Researcher: The target is an endonuclease domain-containing protein from Saprospirales, possibly just one domain: MTKSEACMWKYLLSRRQMKGYQFRRQRPIGSYIVDFVCLPLKLIIEVDGLTHESEDACRRDKKRDKRLSDMGFTTLRFSSWEVLNKIDDVSIIIGDWITSNALVPPPGPRQRGRS

The starting minibinder is: QKPIKEAFRLYQKYYEKLREKGPSEERFFLFSNYFKNLLEELKNAKNEEEAKKILERYSRRFEKLVEKAEQ

This is the structural model for those sequences.
């Protein structure tokens, strides 16, 4: 678990704080394990380290995303730098995706303490 | 809704192009900031014509960012 992944979870995704949707960590989807997923939205969120990546690693990620897309999932990728330094922008971007793409309302409309 | 979905298609396209150019926290910071501003402008667009112009302007910004990554 990277620091940026922990930050994403703690500050944006856990406890239904992203517009009431439940996210899961390190979830198998098909043959892949994804950083974060919301199944009702079919939304995958990945946090990339911006370290040098091999050409083979990039090709594998492209194939992975294509296969997940064929299953109906959308992947939003963020750099570790953005998550650690610009968490509010990341929040806005995820929220806007949800607002424009959600077909199913979140369960549990009467929640206290949600912010 | 269609302009916002198109914006996210642009996001996916240019994120991958920048990622292929190697690590640069500054470029991804600029990319994320441009994309956030794109979303805000699209939410305030009065009609599809204005939204299309906004998308074209930001597409050029993303292309320039990729071009700088190649140099």
């Amino acid at each position: 678990m990277t620091k940026s992944e922990a930050c994403m979870w703690k500050y944006l995704l856990s406890r239904r704080q992203m517009k009431g949707y439940q996210f899961r960590r390190q979830r198998p989807i098909g043959s892949y394990i994804v950083d974060f997923v919301c199944l009702p939205l079919k939304l995958i969120i990945e946090v990339d380290g911006l370290t040098h990546e091999s050409e083979d690693a990039c090709r594998r990620d492209k194939k992975r995303d294509k296969r997940l897309s064929d299953m109906g999932f959308t992947t939003l990728r963020f750099s570790s730098w953005e998550v650690l330094n610009k968490i509010d922008d990341v929040s806005i971007i995820i929220g806007d995706w949800i607002t424009s793409n959600a077909l199913v309302p979140p369960p549990g409309p009467r929640q206290r303490g949600r912010s | 809704q269609k302009p916002i979905k198109e914006a996210f298609r642009l996001y996916q396209k240019y994120y991958e192009k920048l990622r292929e150019k190697g690590p640069s926290e500054e470029r991804f910071f600029l990319f994320s900031n441009y994309f956030k501003n794109l979303l805000e402008e699209l939410k305030n667009a009065k009609n599809e014509e204005e939204a299309k112009k906004i998308l074209e302007r930001y597409s050029r910004r993303f292309e320039k960012l990729v071009e700088k990554a190649e140099q």

Where does it sit?

Modeller: Binder helix 1 lies along the target strand carrying Leu76, Arg77 and Phe78, reaching target Asp48 and Asp61. Helix 2 runs from target Trp81 to Ile93 and Asp96. Every structure and outcome here is a computed prediction, not a laboratory measurement.

Researcher: Is p.Tyr11Arg bad news for binding?

Modeller: No, it brings a large predicted gain and becomes the template, the design to edit and compare against. Arginine keeps tyrosine's hydrogen bond to the target's Arg77 backbone, adding packing on target Phe78 and a salt bridge to Glu82. A long, positive side chain seems to suit this spot.

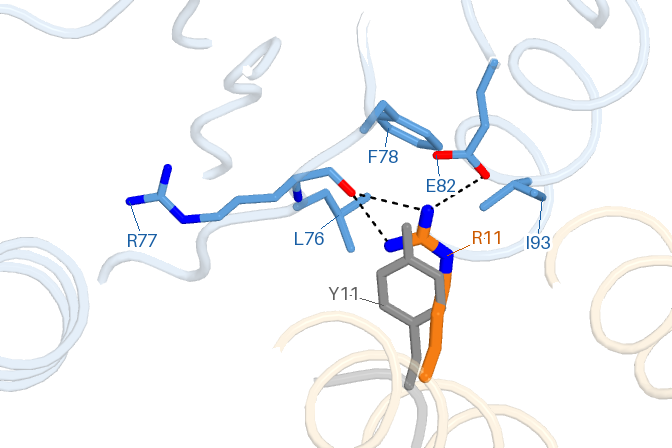
p.Tyr11Arg near target Arg77, Phe78 and Glu82, with the old side chain gray, the new orange and target residues blue. These views use one predicted model apiece and draw its polar contacts as dashes; the text counts only contacts that most of the models share.

Researcher: Is binding lower or higher after p.Lys5Arg, p.Ser32Leu and p.Asn33Thr?

Modeller: Predicted higher, so all three carry forward. Lys5 only grazed the target; Arg5 hydrogen-bonds to its Ser100 backbone and rests on Asn101. Position 32 moves from target Glu82 to Lys86 and Asp89, while 33 loses its hydrogen bond to Lys86. No single swap can take the credit.

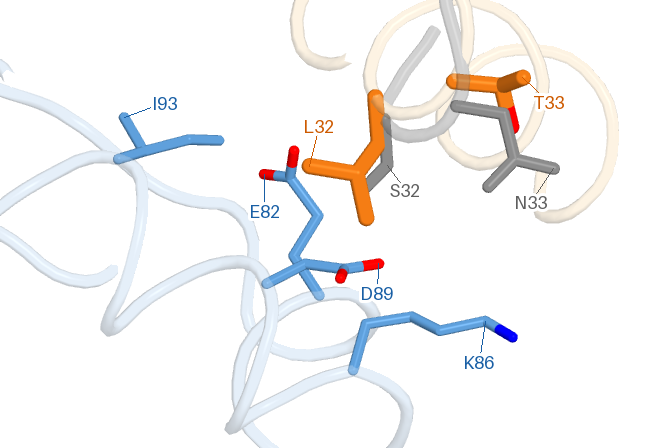
p.Ser32Leu and p.Asn33Thr near target Glu82, Lys86 and Asp89.

Researcher: My colleague thinks p.Tyr15Arg binds more poorly than the template. True?

Modeller: No, predicted binding is comparable, and the template stays. Tyrosine's hydrogen bond to target Asp48 becomes a salt bridge, and another forms with Glu82. But binder Arg11 loses its own bridge to Glu82, so the changes may cancel.

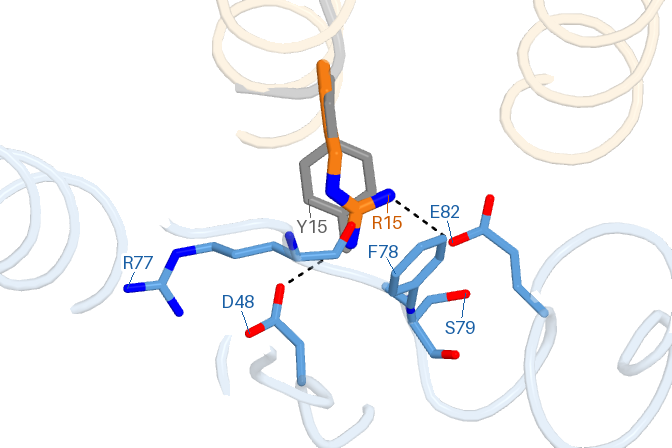
p.Tyr15Arg near target Asp48, Arg77 and Glu82.

Researcher: What happens with p.Pro23Gln, p.Glu25Val and p.Lys36Asn?

Modeller: Predicted binding weakens sharply, with no reliable placement on the target. Loop residue Pro23 lay against target Leu50, Thr51 and His52, Glu25 hydrogen-bonded to target Trp81, and Lys36 paired with target Asp89. Valine cannot make that hydrogen bond, nor asparagine that salt bridge, but the cause isn't isolated.

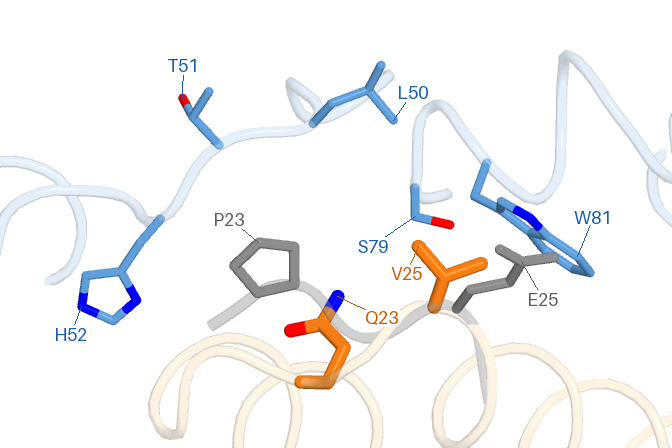
p.Pro23Gln and p.Glu25Val laid onto the template's pose, near target Thr51, His52 and Trp81.

Researcher: Which way does p.Leu32Phe shift affinity?

Modeller: Downward, in the prediction, so leucine stays. The ring keeps leucine's contacts with target Lys86 and Asp89 and adds Glu82, Val90 and Ile93. That wider reach doesn't explain the drop.

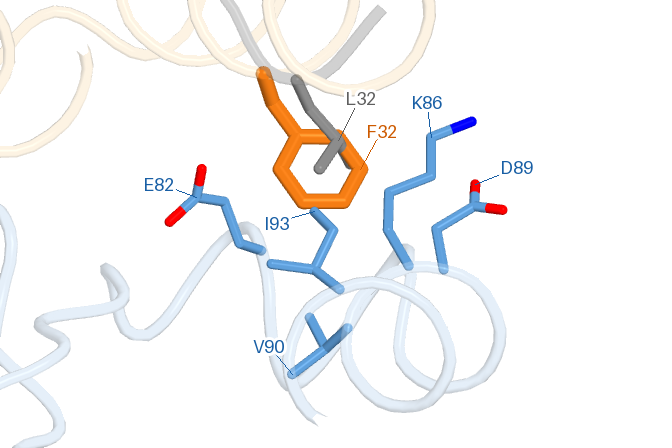
p.Leu32Phe near target Lys86, Asp89, Val90 and Ile93.

Researcher: Do p.Arg11Val, p.Pro23Met and p.Phe29Asp make the binder stickier?

Modeller: No, it is predicted to be far less sticky, and finds no dependable pose. Valine cannot supply Arg11's polar contacts, methionine removes the loop's rigid proline, and aspartate puts a charge where a ring lay against target Trp81 and Lys86. Any could contribute.

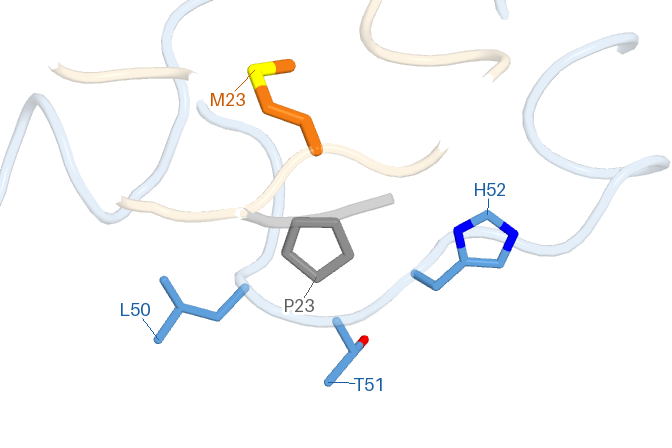
p.Pro23Met laid onto the template's pose, near target Leu50, Thr51 and His52.

Researcher: Is p.Phe29Tyr bad for binding?

Modeller: Neither good nor bad, by prediction, and it isn't kept. Both rings lie against target Trp81 and Lys86, and the added hydroxyl finds no new partner on the target.

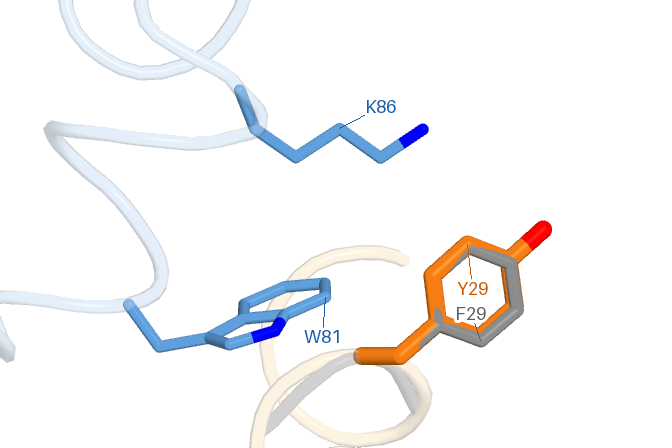
p.Phe29Tyr near target Trp81 and Lys86.

Researcher: Do p.Tyr15Arg, p.Arg27Glu and p.Leu32Phe together lower or raise binding?

Modeller: They raise predicted binding, making this mutant the template. Arg15 bridges to target Asp48 and hydrogen-bonds to the Arg77 backbone, while Phe32 again reaches target Val90 and Ile93. Binder Arg11 retains only its backbone hydrogen bond.

Neither Arg15 nor Phe32 helped alone, and position 27 has no lasting target contact before or after. The charge reversal there may act indirectly, or the swaps may cooperate; the contacts don't settle it.

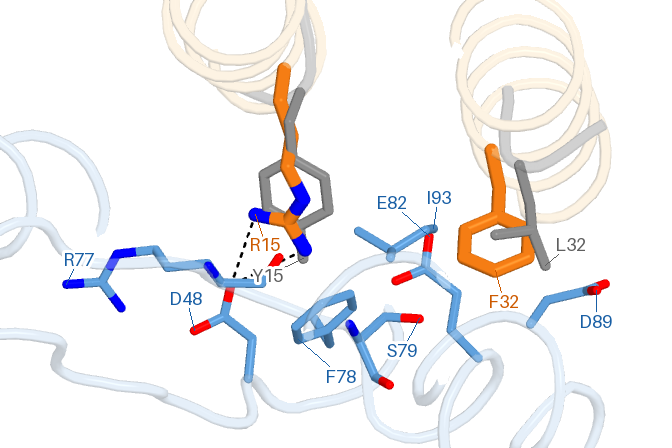
p.Tyr15Arg and p.Leu32Phe near target Asp48, Arg77, Asp89 and Ile93.

Researcher: Is it true that p.Phe32Ser binds more poorly than the template?

Modeller: Yes, far more poorly in the prediction, which offers no trustworthy pose. Serine is too small to cover the target patch from Glu82 to Ile93. The starting design had serine here, so the need for bulk probably depends on the other swaps.

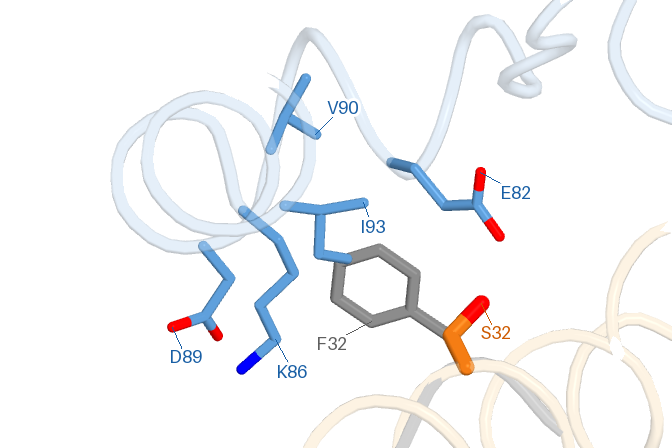
p.Phe32Ser laid onto the template's pose, near target Glu82, Val90 and Ile93.

Researcher: What if we go with p.Phe8Tyr, p.Glu16Asp and p.Phe29Val?

Modeller: Predicted binding gets much weaker, and the placement is uncertain. Phe8 nestled among target Leu76, Ile93, Asp96 and Trp97, a mostly greasy site where a hydroxyl may be costly. The other swaps shorten side chains that touched target Lys62 and Trp81, so the blame may be shared.

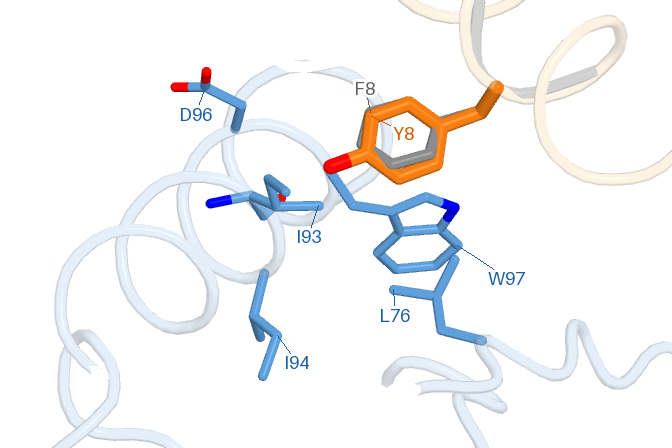
p.Phe8Tyr laid onto the template's pose, near target Leu76, Ile93 and Trp97.

Researcher: Predict how p.Phe29Ile shifts affinity.

Modeller: It is likely unchanged, so the template stands. Isoleucine lets go of target Lys86 but holds Trp81, and binder Phe28 picks up target Leu50. A sizeable hydrophobic side chain seems enough, ring or not.

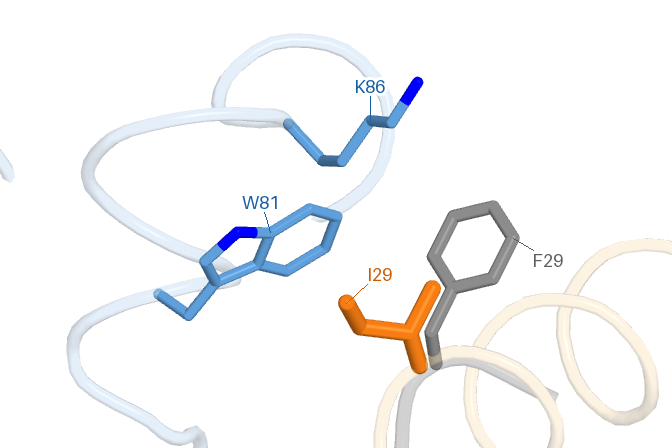
p.Phe29Ile near target Trp81 and Lys86.

Researcher: Is the mutant with p.Gln1Asn, p.Arg11Tyr and p.Phe29Tyr stickier?

Modeller: No, much less sticky, as modelled. Asn1 only brushes target Ser100, which Gln1 rested on; Tyr29 keeps target Trp81 but loses Lys86; and Tyr11 preserves the bond to the target's Arg77 backbone. These modest changes hardly explain the fall. The earlier single swaps point toward losing Arg11, though they involved other templates.

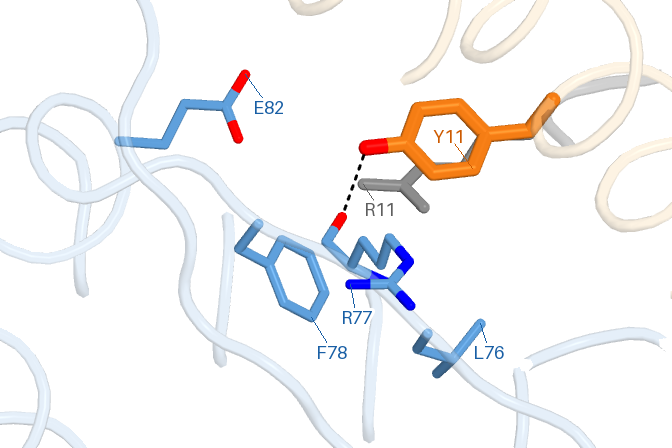
p.Arg11Tyr near target Arg77, Phe78 and Glu82.

Researcher: Is p.Phe32Arg bad news?

Modeller: Yes, the predicted loss is large, with no convincing pose. Target Glu82 and Asp89 might look inviting to arginine, but the ring also covered Val90 and Ile93 and touched positive Lys86. A charge probably fits poorly there.

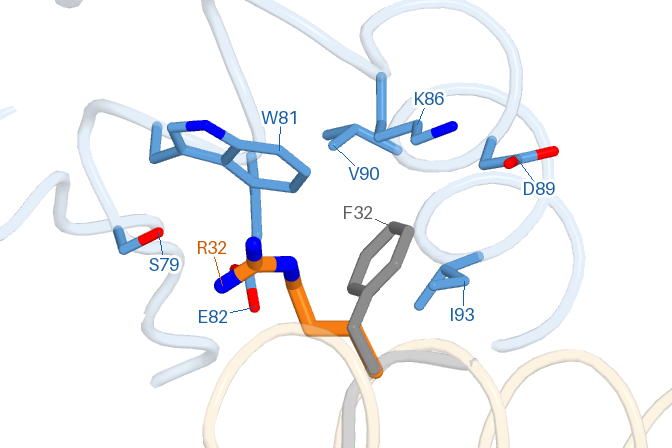
p.Phe32Arg laid onto the template's pose, near target Glu82, Lys86, Asp89 and Ile93.

Researcher: Is binding lower or higher with p.Arg5Lys, p.Phe28Ala and p.Phe32Ser?

Modeller: Predicted much lower. Lys5 loses the hydrogen bond to target Ser100, and position 28 trades target Thr51 for Leu50. Ser32 hydrogen-bonds to target Glu82 but abandons the rest of the ring's patch. That swap alone already caused a large predicted drop.

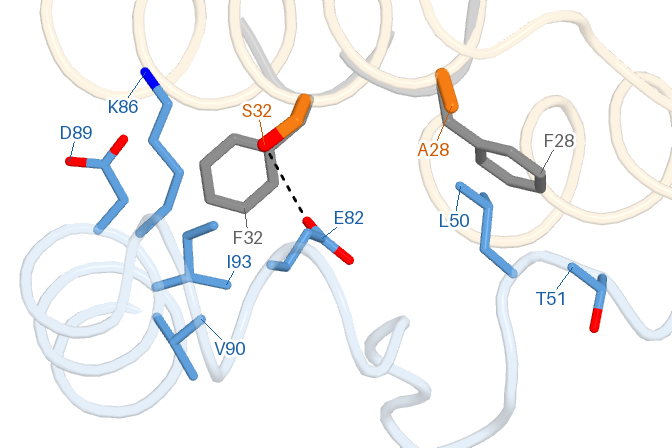
p.Phe32Ser and p.Phe28Ala near target Leu50, Thr51, Glu82 and Ile93.

Researcher: My colleague expects poorer binding from p.Gln1Asn, p.Arg19Trp and p.Glu20Arg. Do you agree?

Modeller: Yes, it is predicted to be weaker. Trp19 leans on target His52 and Ser79, giving up salt bridges to Asp48, Glu53 and Asp61. Arg20 faces target Lys62 with like charge, where glutamate paired with it. Poorer charge matching plausibly outweighs Asn1's new backbone hydrogen bond to target Ser100 and binder Phe28's extra packing.

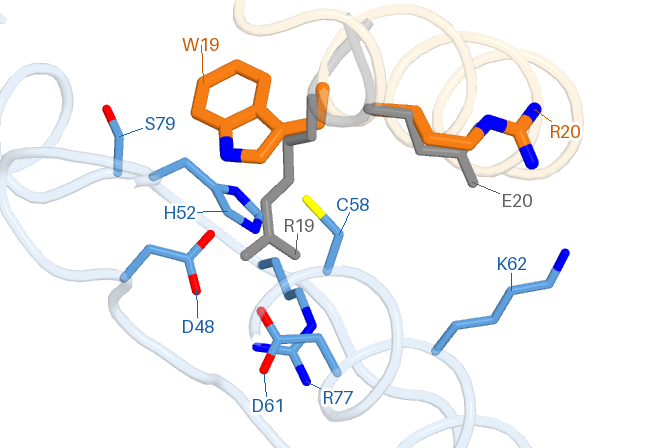
p.Arg19Trp and p.Glu20Arg near target Asp48, His52, Asp61 and Lys62.

Researcher: What happens with p.Arg11Trp, p.Phe29Asn and p.Phe32Asn?

Modeller: Modelled binding falls steeply. Trp11 lies on target Phe78 and Ile93 but loses the Arg77 backbone bond. Asn29 leaves target Trp81, and Asn32 hydrogen-bonds to target Glu82 while covering much less surface. Binder Arg15 also switches from target Asp48 to Glu82, so both helices are disturbed.

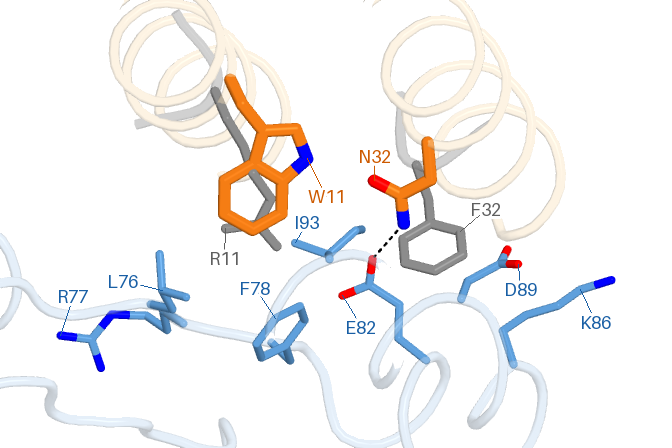
p.Phe32Asn and p.Arg11Trp near target Arg77, Phe78, Glu82 and Ile93.

Researcher: Which direction does affinity take with p.Arg11Met, p.Glu25Asp and p.Phe32Met?

Modeller: Far downward, in the prediction. Met32 covers much of the ring's patch, but Met11 loses the bond to target Arg77, and shorter Asp25 touches target Trp81 without hydrogen-bonding. Binder Arg15 again leaves target Asp48. The lost polar contacts may be responsible, so methionine at 32 can't be judged separately.

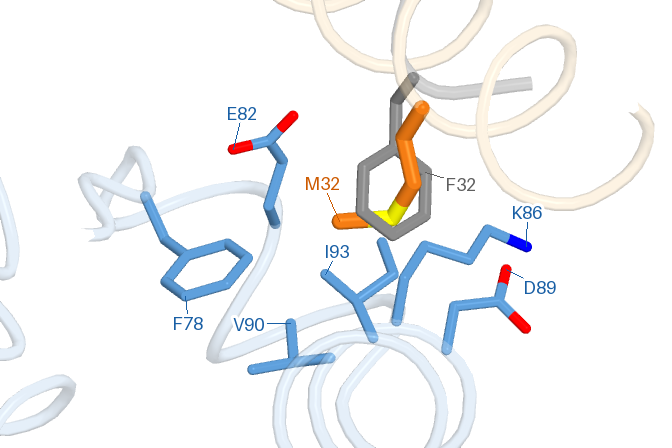
p.Phe32Met near target Phe78, Lys86, Asp89 and Ile93.

Researcher: Which design is best overall?

Modeller: The template carrying p.Lys5Arg, p.Tyr11Arg, p.Tyr15Arg, p.Arg27Glu, p.Ser32Phe and p.Asn33Thr. It has a confidently modelled interface and far better predicted binding than the start: QKPIREAFRLRQKYREKLREKGPSEEEFFLFFTYFKNLLEELKNAKNEEEAKKILERYSRRFEKLVEKAEQ

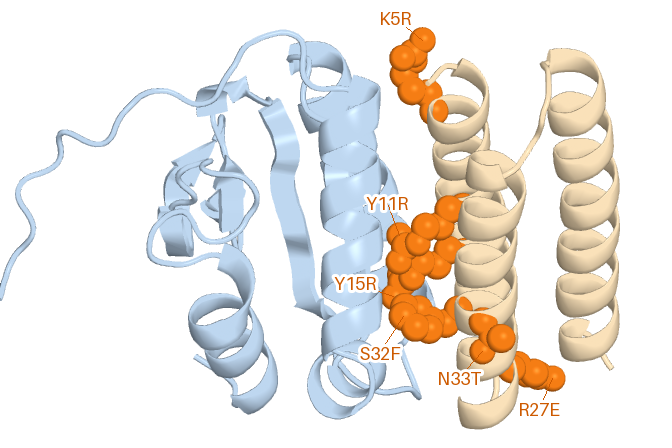
The final complex, target pale blue and binder pale orange, with side chains that differ from the start as orange spheres.

Researcher: What does this target want from a binder?

Modeller: On helix 1, the predictions favor arginine at 11, bonded to the target's Arg77 backbone, the best-supported single improvement. They also favor keeping Arg19 among the target's acidic residues, Glu20 opposite its Lys62 and Phe8 against its Leu76 and Trp97, though these were only changed in groups. Arg5, at target Ser100, and Arg15, at target Asp48, belong to favorable combinations.

On helix 2, they favor a sizeable hydrophobic or aromatic side chain at 29 against target Trp81, and nonpolar bulk at 32, where phenylalanine beats leucine only alongside Arg15 and Glu27. They argue against serine or arginine at 32 in that setting and, less firmly, against disturbing binder Pro23 or Glu25, putting small polar residues at 29, or trading matched charges for extra packing.